# Reading a nanobody interface through its side chains

The target is a carboxypeptidase-like regulatory domain-containing protein from Cytophagaceae, possibly just one domain of it: MFAFIVPVAKRMLFRLLPLAFLLTVHNISAQPIYSITGKVTDAQTGEGIPFASIALKGKSVGTQSDFDGNYKLTVQTLADSLVTSSIGYITSRKPVSIVAQQTINIQLSASAQQLKEVIVRTRG

The starting binder is a 115-residue nanobody: EVQLVESGGGLVQAGESLRLSCAASGSTSGIVFMGWYRQPPGKQREGVAAINVQDNIAYAESVKGRFAISKANAKNTVYLQMNSLRPEDTAVYYCKVRVLIIPYWGQGTQVTVSS

Computed backbone of the complex, before any changes:
């Protein structure tokens, strides 16, 4: 009678222990979360801009766009605006809403200096 | 005008390594981005690895730990070291170089990895 009860309790305890560890790890990493996603593109060509810097104004938190211009910024604290920059482009500032998830697509325009240099190179 | 010369592709067995090179010449003042893209058979072109003028590096998740990008600024050359190659790495590999805001693409080099 004792051996029959002890094996059953031991099996339940083993199954509960792995679940408890998994749940603890997931809960710690999941709170609190704000998500900003979108795509950074060249305003004239529509082409995705890789390596664009996307950051919350006044914060040291940000991300970079991927090879297609897509980005995802996951943070615990929001700011008033999202600052996006890339070499050769005018820095973009977009307002950020206080919501759990939002999409902000960003079109970057070439700076005046870069437009002059592009005209010269495409004609040469 | 910018010309790109790609080299280093070929046929190899799984687990072997290849090194791709892409040299940019011509009006190369203002290179801000150099990278590698690939087009697997029957699939869309995808990014593999890239390096910018500030030495920020990005890799596709599928190649992290196996591929390494580097550049030689004096030669305007970007390299892709491809280690531990797999059959799913089979693709035409394209060099992309952005000068200011103008993108330039190589003609591509075939990489084939047999099992």
């Amino acid at each position: 009678m004792f051996a029959f009860i002890v094996p059953v309790a031991k099996r339940m305890l083993f199954r509960l222990l792995p679940l408890a560890f998994l749940l603890t790890v997931h809960n710690i990493s999941a709170q609190p979360i704000y998500s900003i996603t979108g795509k950074v593109t060249d305003a004239q060509t529509g082409e995705g801009i890789p390596f664009a810097s996307i950051a919350l104004k006044g914060k040291s938190v940000g991300t970079q766009s991927d090879f297609d211009g897509n980005y995802k910024l996951t943070v615990q604290t929001l700011a008033d605006s999202l600052v996006t920059s890339s070499i050769g482009y005018i820095t973009s500032r977009k307002p950020v809403s206080i919501v759990a998830q939002q999409t902000i697509n960003i079109q970057l325009s070439a700076s005046a200096q870069q437009l002059k240099e592009v005209i010269v190179r495409t004609r040469g | 005008e910018v010309q790109l010369v790609e080299s280093g592709g070929g046929l190899v067995q799984a687990g072997e390594s290849l090194r791709l090179s892409c040299a940019a010449s011509g009006s190369t003042s203002g290179i801000v981005f150099m990278g590698w893209y690939r087009q697997p058979p029957g699939k869309q072109r995808e990014g593999v690895a890239a390096i910018n003028v500030q030495d920020n590096i990005a890799y596709a998740e599928s190649v992290k730990g196996r591929f390494a990008i580097s550049k030689a600024n004096a030669k305007n050359t970007v390299y892709l070291q491809m280690n531990s190659l797999r059959p799913e790495d089979t693709a035409v590999y394209y060099c992309k170089v952005r000068v200011l805001i103008i993108p330039y693409w190589g003609q591509g080099t075939q990489v084939t990895v047999s099992s």

The site combines strands bearing the target's Phe51, Gln64 and Asp66, loops bearing Pro50, Phe67 and Ser86 to Tyr89, and a helical stretch around Gln114 and Val118. All structures here are computed, and every outcome is a predicted interface score, untested by experiment.

Numbering runs sequentially along each chain, without an antibody scheme. Changed residues always belong to the binder, and the residues they touch belong to the target. Each trial is compared with the baseline, the best design so far.

## Trial 1

Asn52→Asp + Val99→Thr alters a CDR2 residue resting on the target's Phe51 and a CDR3 residue grazing Arg121. The variant is inferior by the score and is dropped. It cannot be placed reliably on the target, so its contacts are unknown. A charge beside the Phe51 ring may be costly, though the threonine could also be responsible.

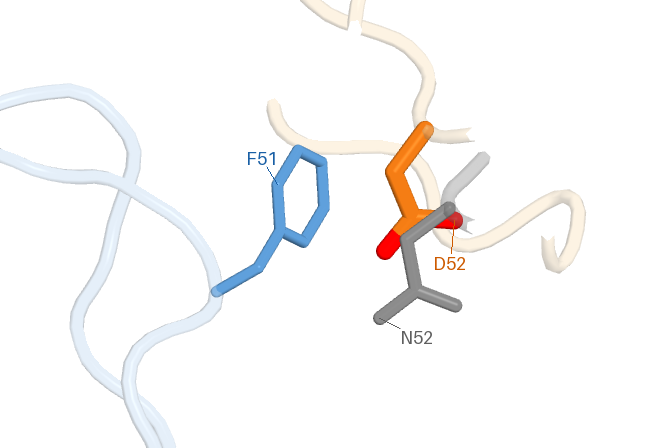
Asn52→Asp beside Phe51, with the old side chain gray, the new one orange and target residues blue. Here and below, any dashes link polar atoms that lie close in one sampled model; the discussion ignores those that don't recur across predictions.

## Trial 2

In Ser27→Gly + Ile101→Leu, the serine has a backbone hydrogen bond to the target's Arg121, and the isoleucine lies against Tyr89 and Val118. The score is essentially level, so the baseline stays. The binder repositions: Gly27 has no lasting contact, while Leu101 meets Tyr89, Ala110 and Leu115. One hydrophobic arrangement seems to substitute for another.

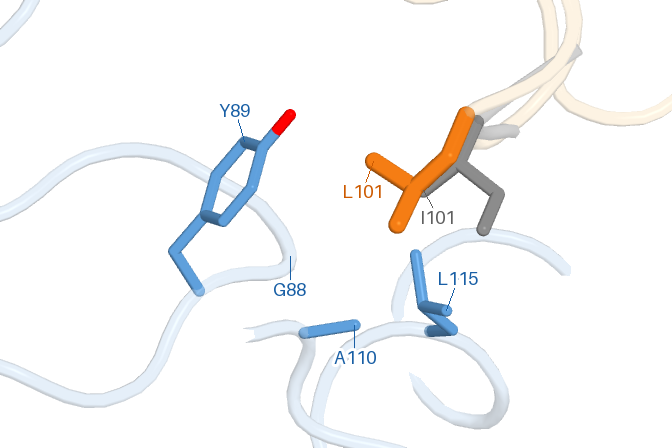
Ile101→Leu near Tyr89, Ala110 and Leu115, with the old binder overlaid on the new pose.

## Trial 3

Ala58→Gly + Arg98→Ser trims an alanine touching the target's Phe51 and an arginine at the edge of Tyr89. By the score this is far inferior, and it is discarded. No dependable binding arrangement emerges. Both changes remove side-chain atoms, and glycine may also loosen the backbone, but their effects cannot be separated.

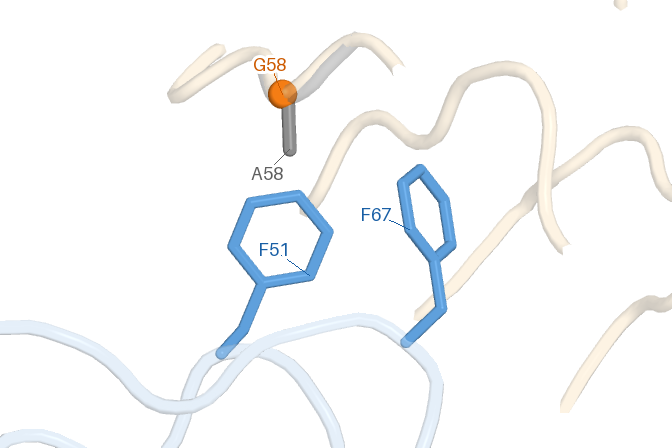
Ala58→Gly near Phe51 and Phe67, with the variant overlaid on the earlier pose.

## Trial 4

Ser29→Gly + Asn52→Ser changes a residue whose backbone hydrogen-bonds to the target's Arg121, along with the asparagine on Phe51. The pair proves superior by the score and becomes the baseline. Ser52 keeps the ring contact, Gly29 lets go, and a salt bridge from binder Lys96 to target Glu47 disappears. These losses do not explain the gain, although a small, uncharged serine may sit more comfortably beside Phe51.

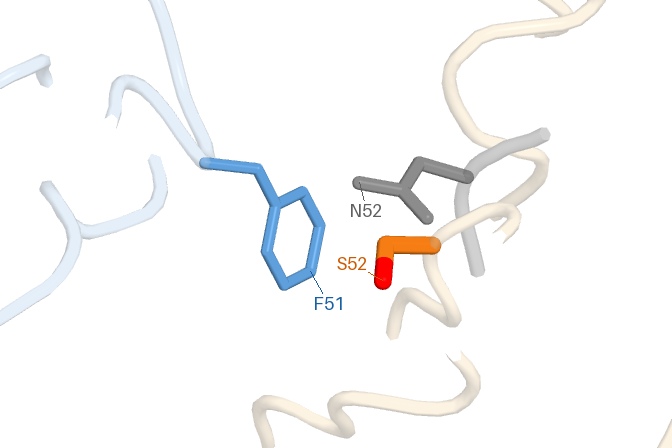
Asn52→Ser next to the target's Phe51.

## Trial 5

Ala50→Met + Ala58→Met lengthens two CDR2 side chains, both now touching the target's Phe51 and Phe67. The result is far superior by the score, and both changes carry forward. Each methionine keeps those contacts, with Met50 adding Pro50 and Met58 adding Asp66. Flexible, nonpolar chains probably fill space around the rings that the alanines leave open, though either could supply most of the benefit.

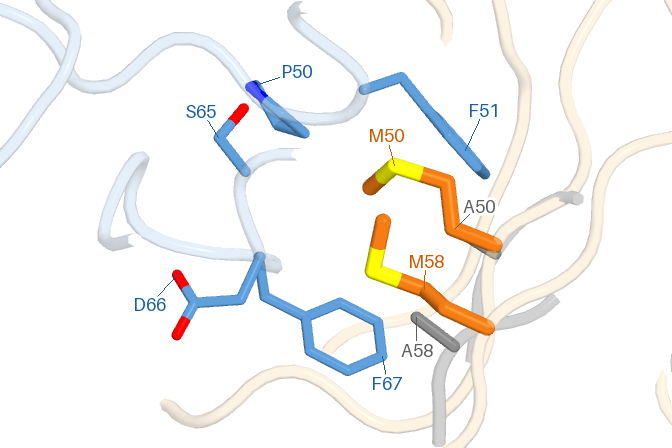
Ala58→Met and Ala50→Met among Pro50, Phe51, Asp66 and Phe67.

## Trial 6

Phe33→Glu + Tyr59→Phe replaces a ring lying against the target's Pro50 and Phe51 and removes the hydroxyl from a residue skimming Phe67. The score hardly moves, and neither change is kept. Both new residues retain their predecessors' partners. Glutamate's methylene groups may provide enough nonpolar surface to make a ring unnecessary at 33.

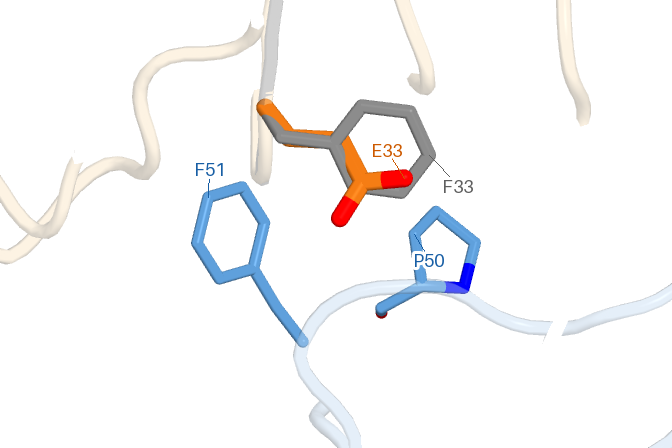
Phe33→Glu by Pro50 and Phe51, with the old binder overlaid on the new pose.

## Trial 7

Ser27→Glu + Leu100→Asn concerns the helical region, where the serine's backbone bonds to the target's Arg121 and the leucine touches Gln114, Glu117 and Arg121. The outcome is a tie, leaving the baseline in place. Glu27 forms a salt bridge with Arg121, while Asn100 retains only Gln114. The gain and loss may cancel, or this edge may contribute little.

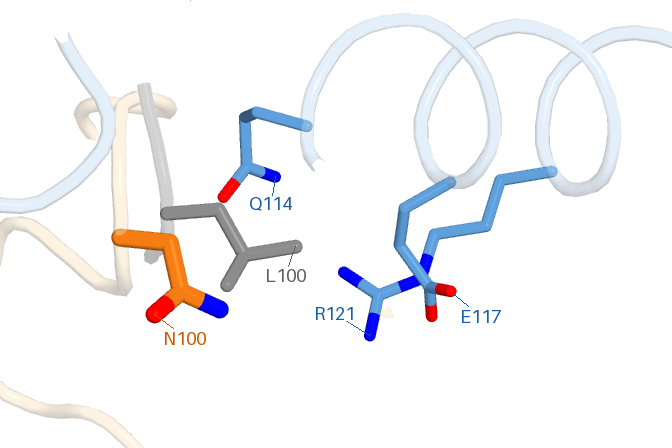
Leu100→Asn near Gln114, Glu117 and Arg121.

## Trial 8

Met50→Ala + Tyr59→Phe shortens the methionine spanning the target's Pro50, Phe51 and Phe67 and again alters the tyrosine brushing Phe67. The score is about the same, and the baseline holds. Ala50 touches only Phe51, and Phe59 stays peripheral. Since Met50 appears dispensable, Met58 is the likelier source of the gain in trial 5.

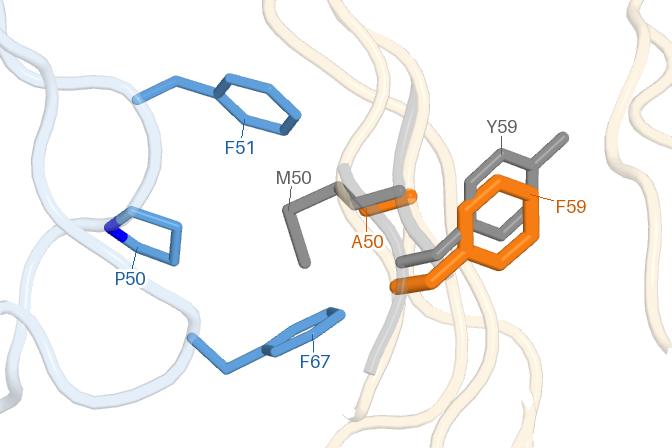
Met50→Ala and Tyr59→Phe around Pro50, Phe51 and Phe67.

## Trial 9

Next is Val32→Ala + Phe33→Tyr + Tyr59→Arg + Arg98→Gln. Val32 touches the target's Ile87, Phe33 covers Pro50 and Phe51, and Tyr59 skims Phe67. In this baseline, Arg98 hydrogen-bonds to Ser86 and the Ile87 backbone.

The combination scores as inferior and is set aside. Positions 33 and 59 keep their partners, but Ala32 and Gln98 both disengage. The shorter side chains probably cannot reach the target's Ser86–Ile87 loop.

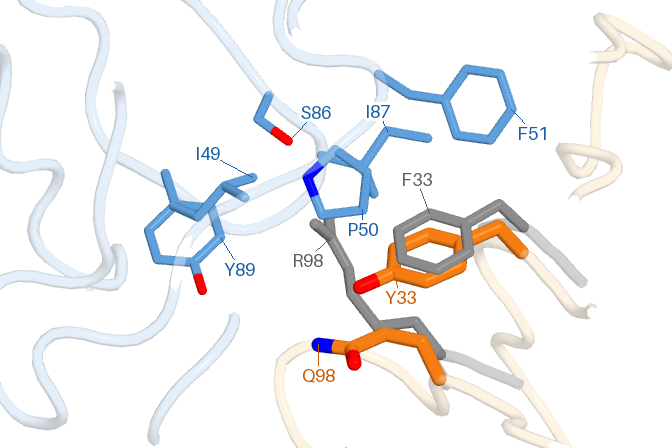
Phe33→Tyr and Arg98→Gln near Pro50, Phe51, Ser86 and Ile87.

## Trial 10

Gly30→Thr + Asn56→Tyr enlarges a residue with no regular target partner and another that touches Phe51. The score shows no real difference, so the baseline stands. Thr30 remains unengaged, and Tyr56 simply takes over the Phe51 contact. An extra ring here seems to add little useful packing.

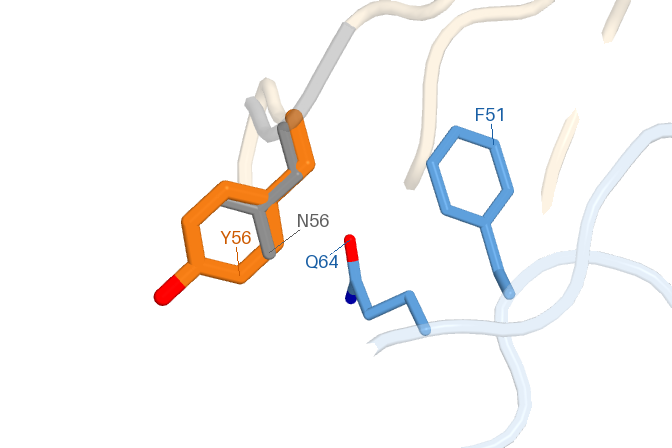
Asn56→Tyr near Phe51 and Gln64.

## Trial 11

Phe33→Glu + Met50→Ala + Tyr59→Phe + Ile101→Val revisits three residues around the target's Pro50, Phe51 and Phe67, and shortens an isoleucine touching Gly88, Tyr89 and Val118. This set is superior by the score, and all four changes enter the baseline.

Val101 keeps Gly88 and Tyr89 but trades Val118 for Ala110. Glu33 holds Pro50 and Phe51, and Ala50 holds Phe51 and Phe67. Elsewhere, binder Asn56 reaches Gln64, and binder Arg98 switches its backbone partner from Ile87 to Pro50. The other three changes were neutral in earlier pairs, suggesting that the smaller valine helps CDR3 settle, but it is never tested alone.

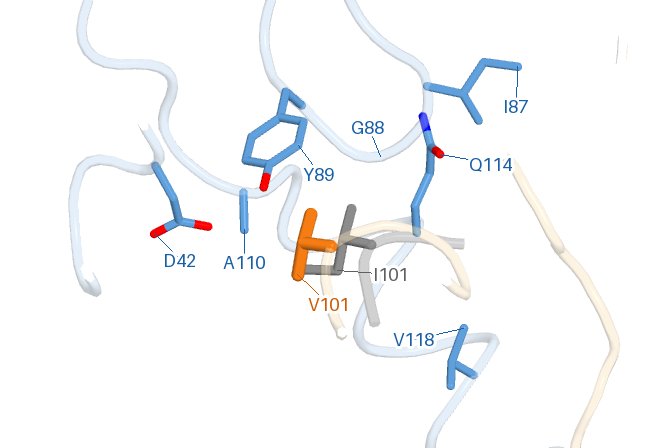
Ile101→Val among Gly88, Tyr89, Ala110 and Val118.

## Trial 12

In Ser27→Gly + Ile51→Leu + Ser52→Phe + Val101→Phe, Ser27 grazes the target's Thr122, Ile51 grazes Phe51, Ser52 rests on Phe51, and Val101 meets Gly88, Tyr89 and Ala110. The score marks this variant as inferior, and it goes no further.

Phe52 adds Pro50 and Phe101 exchanges Gly88 for Leu115, but binder Glu33 and Ala50 both lose the target's Phe51. The new bulk may push neighbors off that ring.

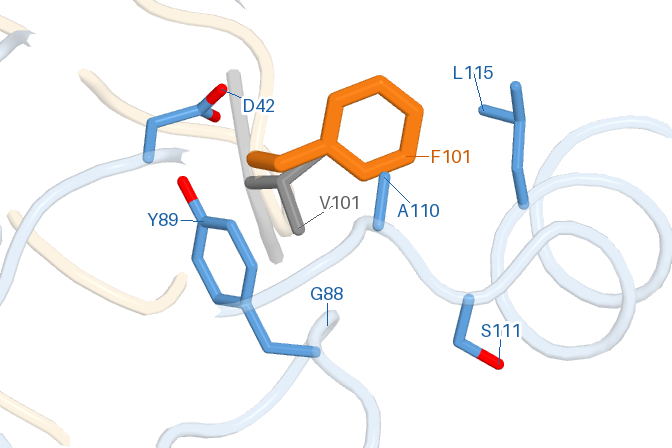
Val101→Phe near Gly88, Tyr89, Ala110 and Leu115.

## Trial 13

Ser27→Ala + Ser52→Ala + Arg98→Ile + Leu100→Phe starts with serines near the target's Thr122 and on Phe51. The arginine bonds to Ser86 and the Pro50 backbone, and the leucine touches Gly88 and Val118. Far inferior by the score, the set is rejected.

Ala52 keeps Phe51 and Phe100 finds Ala110 and Leu115, but Ile98 merely brushes Pro50. Isoleucine's side chain cannot donate hydrogen bonds, making that loss a plausible cause.

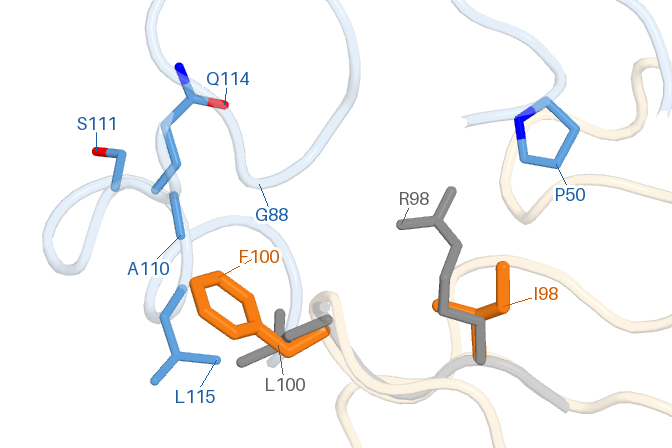
Leu100→Phe and Arg98→Ile near Pro50, Gly88, Ala110 and Leu115, with the old binder overlaid on the new pose.

## Trial 14

Gly30→Phe + Glu33→Arg enlarges the unengaged glycine and reverses the charge beside the target's Pro50 and Phe51. The score finds the pair far inferior, and the baseline remains. Phe30 gains Ile87 and Val118, and Arg33 keeps the glutamate's partners, yet binder Arg98 loses its bond to Pro50. A second arginine near that backbone may crowd or repel the first.

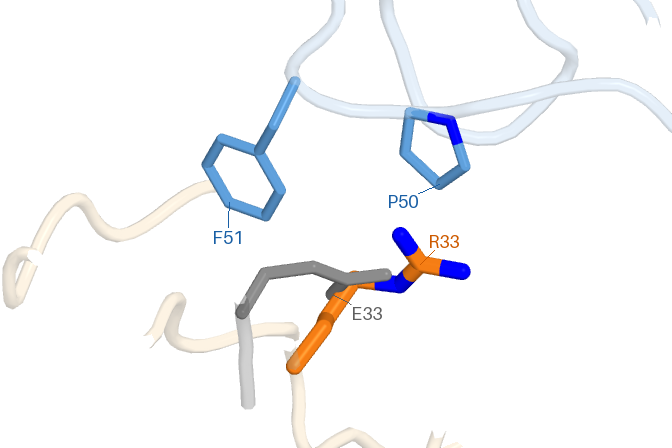
Glu33→Arg beside Pro50 and Phe51.

## Trial 15

Ala50→Tyr + Met58→Tyr changes two residues touching the target's Phe51 and Phe67, with the methionine also reaching Asp66. This design is far inferior by the score and is not retained. The binder moves: Tyr50 meets Pro50 and both rings, Tyr58 keeps only Phe51, and binder Glu33 and Ser52 come off Phe51. Space that accepts two flexible methionines apparently cannot accommodate two rigid rings.

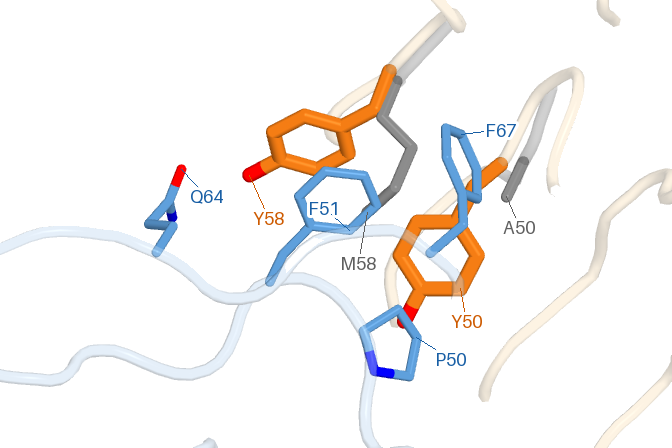
Met58→Tyr and Ala50→Tyr around Phe51 and Phe67, with the old binder overlaid on the new pose.

## Trial 16

For Gly30→Asn + Ile57→Val + Arg98→Tyr + Leu100→Val, the glycine is free and the isoleucine skims the target's Phe51. The arginine bonds to Pro50 and Ser86, and the leucine touches Gly88 and Val118. An inferior score leaves the baseline unchanged.

Positions 30 and 57 stay marginal, and Val100 swaps Gly88 for Gln114. Tyr98 leans on Pro50 without the arginine's hydrogen bonds, again suggesting that packing is a poor substitute there.

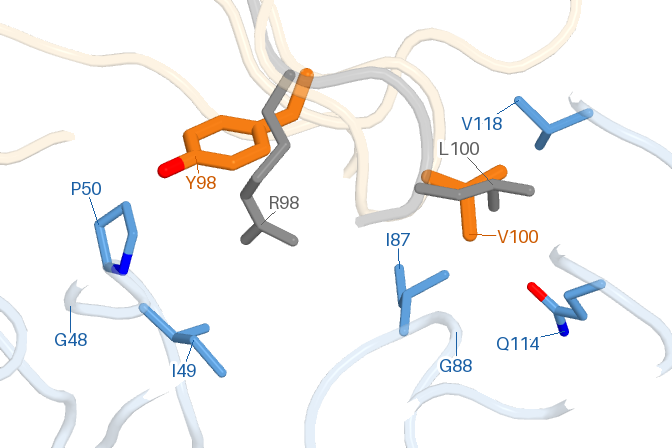
Leu100→Val and Arg98→Tyr near Pro50, Gly88, Gln114 and Val118.

## Trial 17

Glu33→Arg + Ile51→Leu + Met58→Phe + Phe59→Asn replaces the glutamate on the target's Pro50 and Phe51, the methionine on Phe51, Asp66 and Phe67, and two residues at the rims of those rings. The variant comes out far inferior by the score and is abandoned.

In the altered pose, Arg33 bonds to the Pro50 backbone while binder Arg98 loses it, consistent with competition. Phe58 keeps Phe51 and gains Gln64 but gives up Asp66 and Phe67, which may add to the cost.

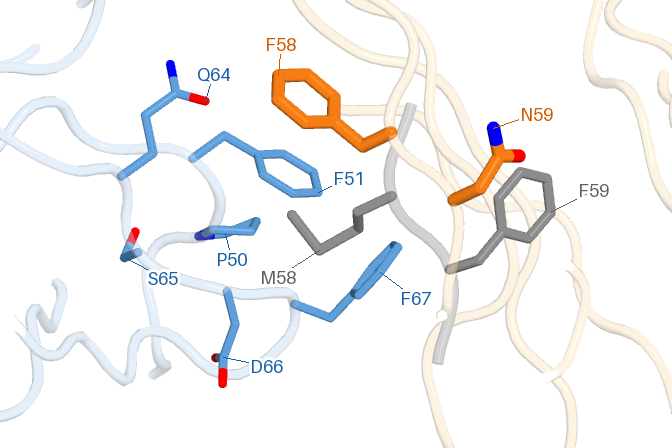
Met58→Phe and Phe59→Asn near Phe51, Gln64, Asp66 and Phe67.

## Trial 18

Ala50→Ser + Leu100→Arg adds polarity where alanine meets the target's Phe51 and Phe67 and leucine meets Gly88 and Val118. By the score the pair is inferior, so it is left behind. Ser50 loses Phe67, while Arg100 turns to Gln114 and forms a salt bridge with Glu117. That charge pair apparently does not repay the lost nonpolar contacts.

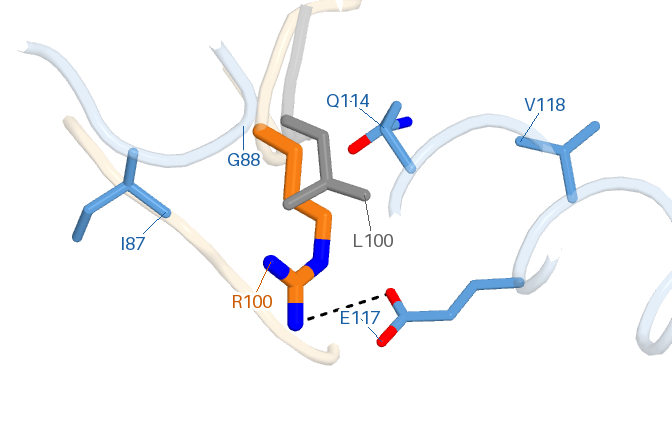
Leu100→Arg near Gly88, Gln114, Glu117 and Val118.

## Trial 19

In Val32→Trp + Gln54→Phe + Ile57→Gly + Met58→Leu, the valine rests on the target's Ile87 and the glutamine grazes it. The isoleucine skims Phe51, and the methionine spans Phe51, Asp66 and Phe67. The outcome is far inferior by the score, and the baseline is kept.

Both new rings touch Ile87 and Leu58 retains the methionine's partners, though binder Arg98 loses Pro50. The contacts explain little of so large a drop; crowding or a looser backbone at Gly57 could contribute.

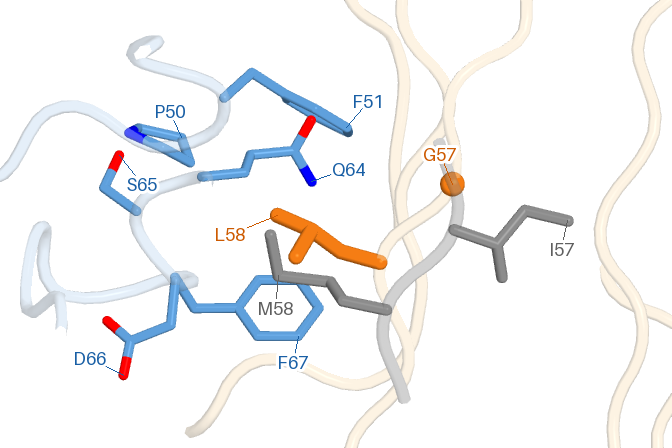
Met58→Leu and Ile57→Gly near Phe51, Asp66 and Phe67.

## What this target wants

The best design comes from trial 11, with a confidently predicted interface and a score far superior to the start. It carries Ser29→Gly + Phe33→Glu + Asn52→Ser + Ala58→Met + Tyr59→Phe + Ile101→Val.

Its sequence is: EVQLVESGGGLVQAGESLRLSCAASGSTGGIVEMGWYRQPPGKQREGVAAISVQDNIMFAESVKGRFAISKANAKNTVYLQMNSLRPEDTAVYYCKVRVLVIPYWGQGTQVTVSS

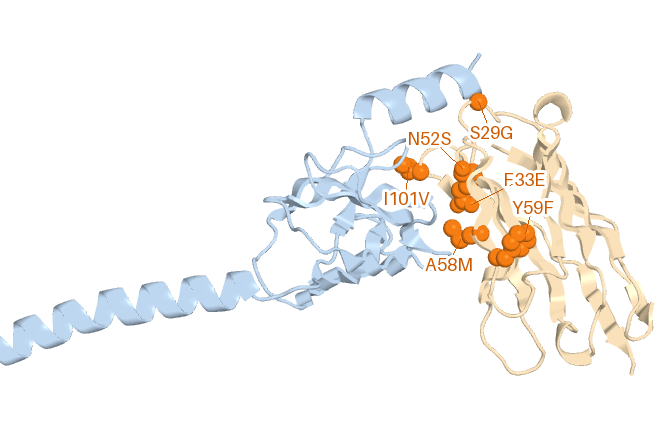
The final complex, with the target pale blue, the binder pale orange and side chains that differ from the start as orange spheres.

The predictions favor a close fit around the target's Phe51 and Phe67: flexible methionine at binder position 58, alanine or methionine at 50, and small serine at 52, with framework Tyr37 also meeting Phe67. Position 33 accepts glutamate or phenylalanine.

They also favor keeping binder Arg98 for its hydrogen bonds to Ser86 and the Pro50 backbone. Every variant replacing it scores lower, though always alongside other changes. Modest aliphatic side chains suit the neighboring surface, with binder Val32 on Ile87, Leu100 on Gly88 and Val118, and Val101 by Tyr89 and Ala110.

On this mostly combined evidence, the things to avoid are arginine at 33, shortening Val32, and bulky rings at 50, 52, 58 or 101. New salt bridges to the target's helical stretch bring no net predicted benefit in the pairs tried.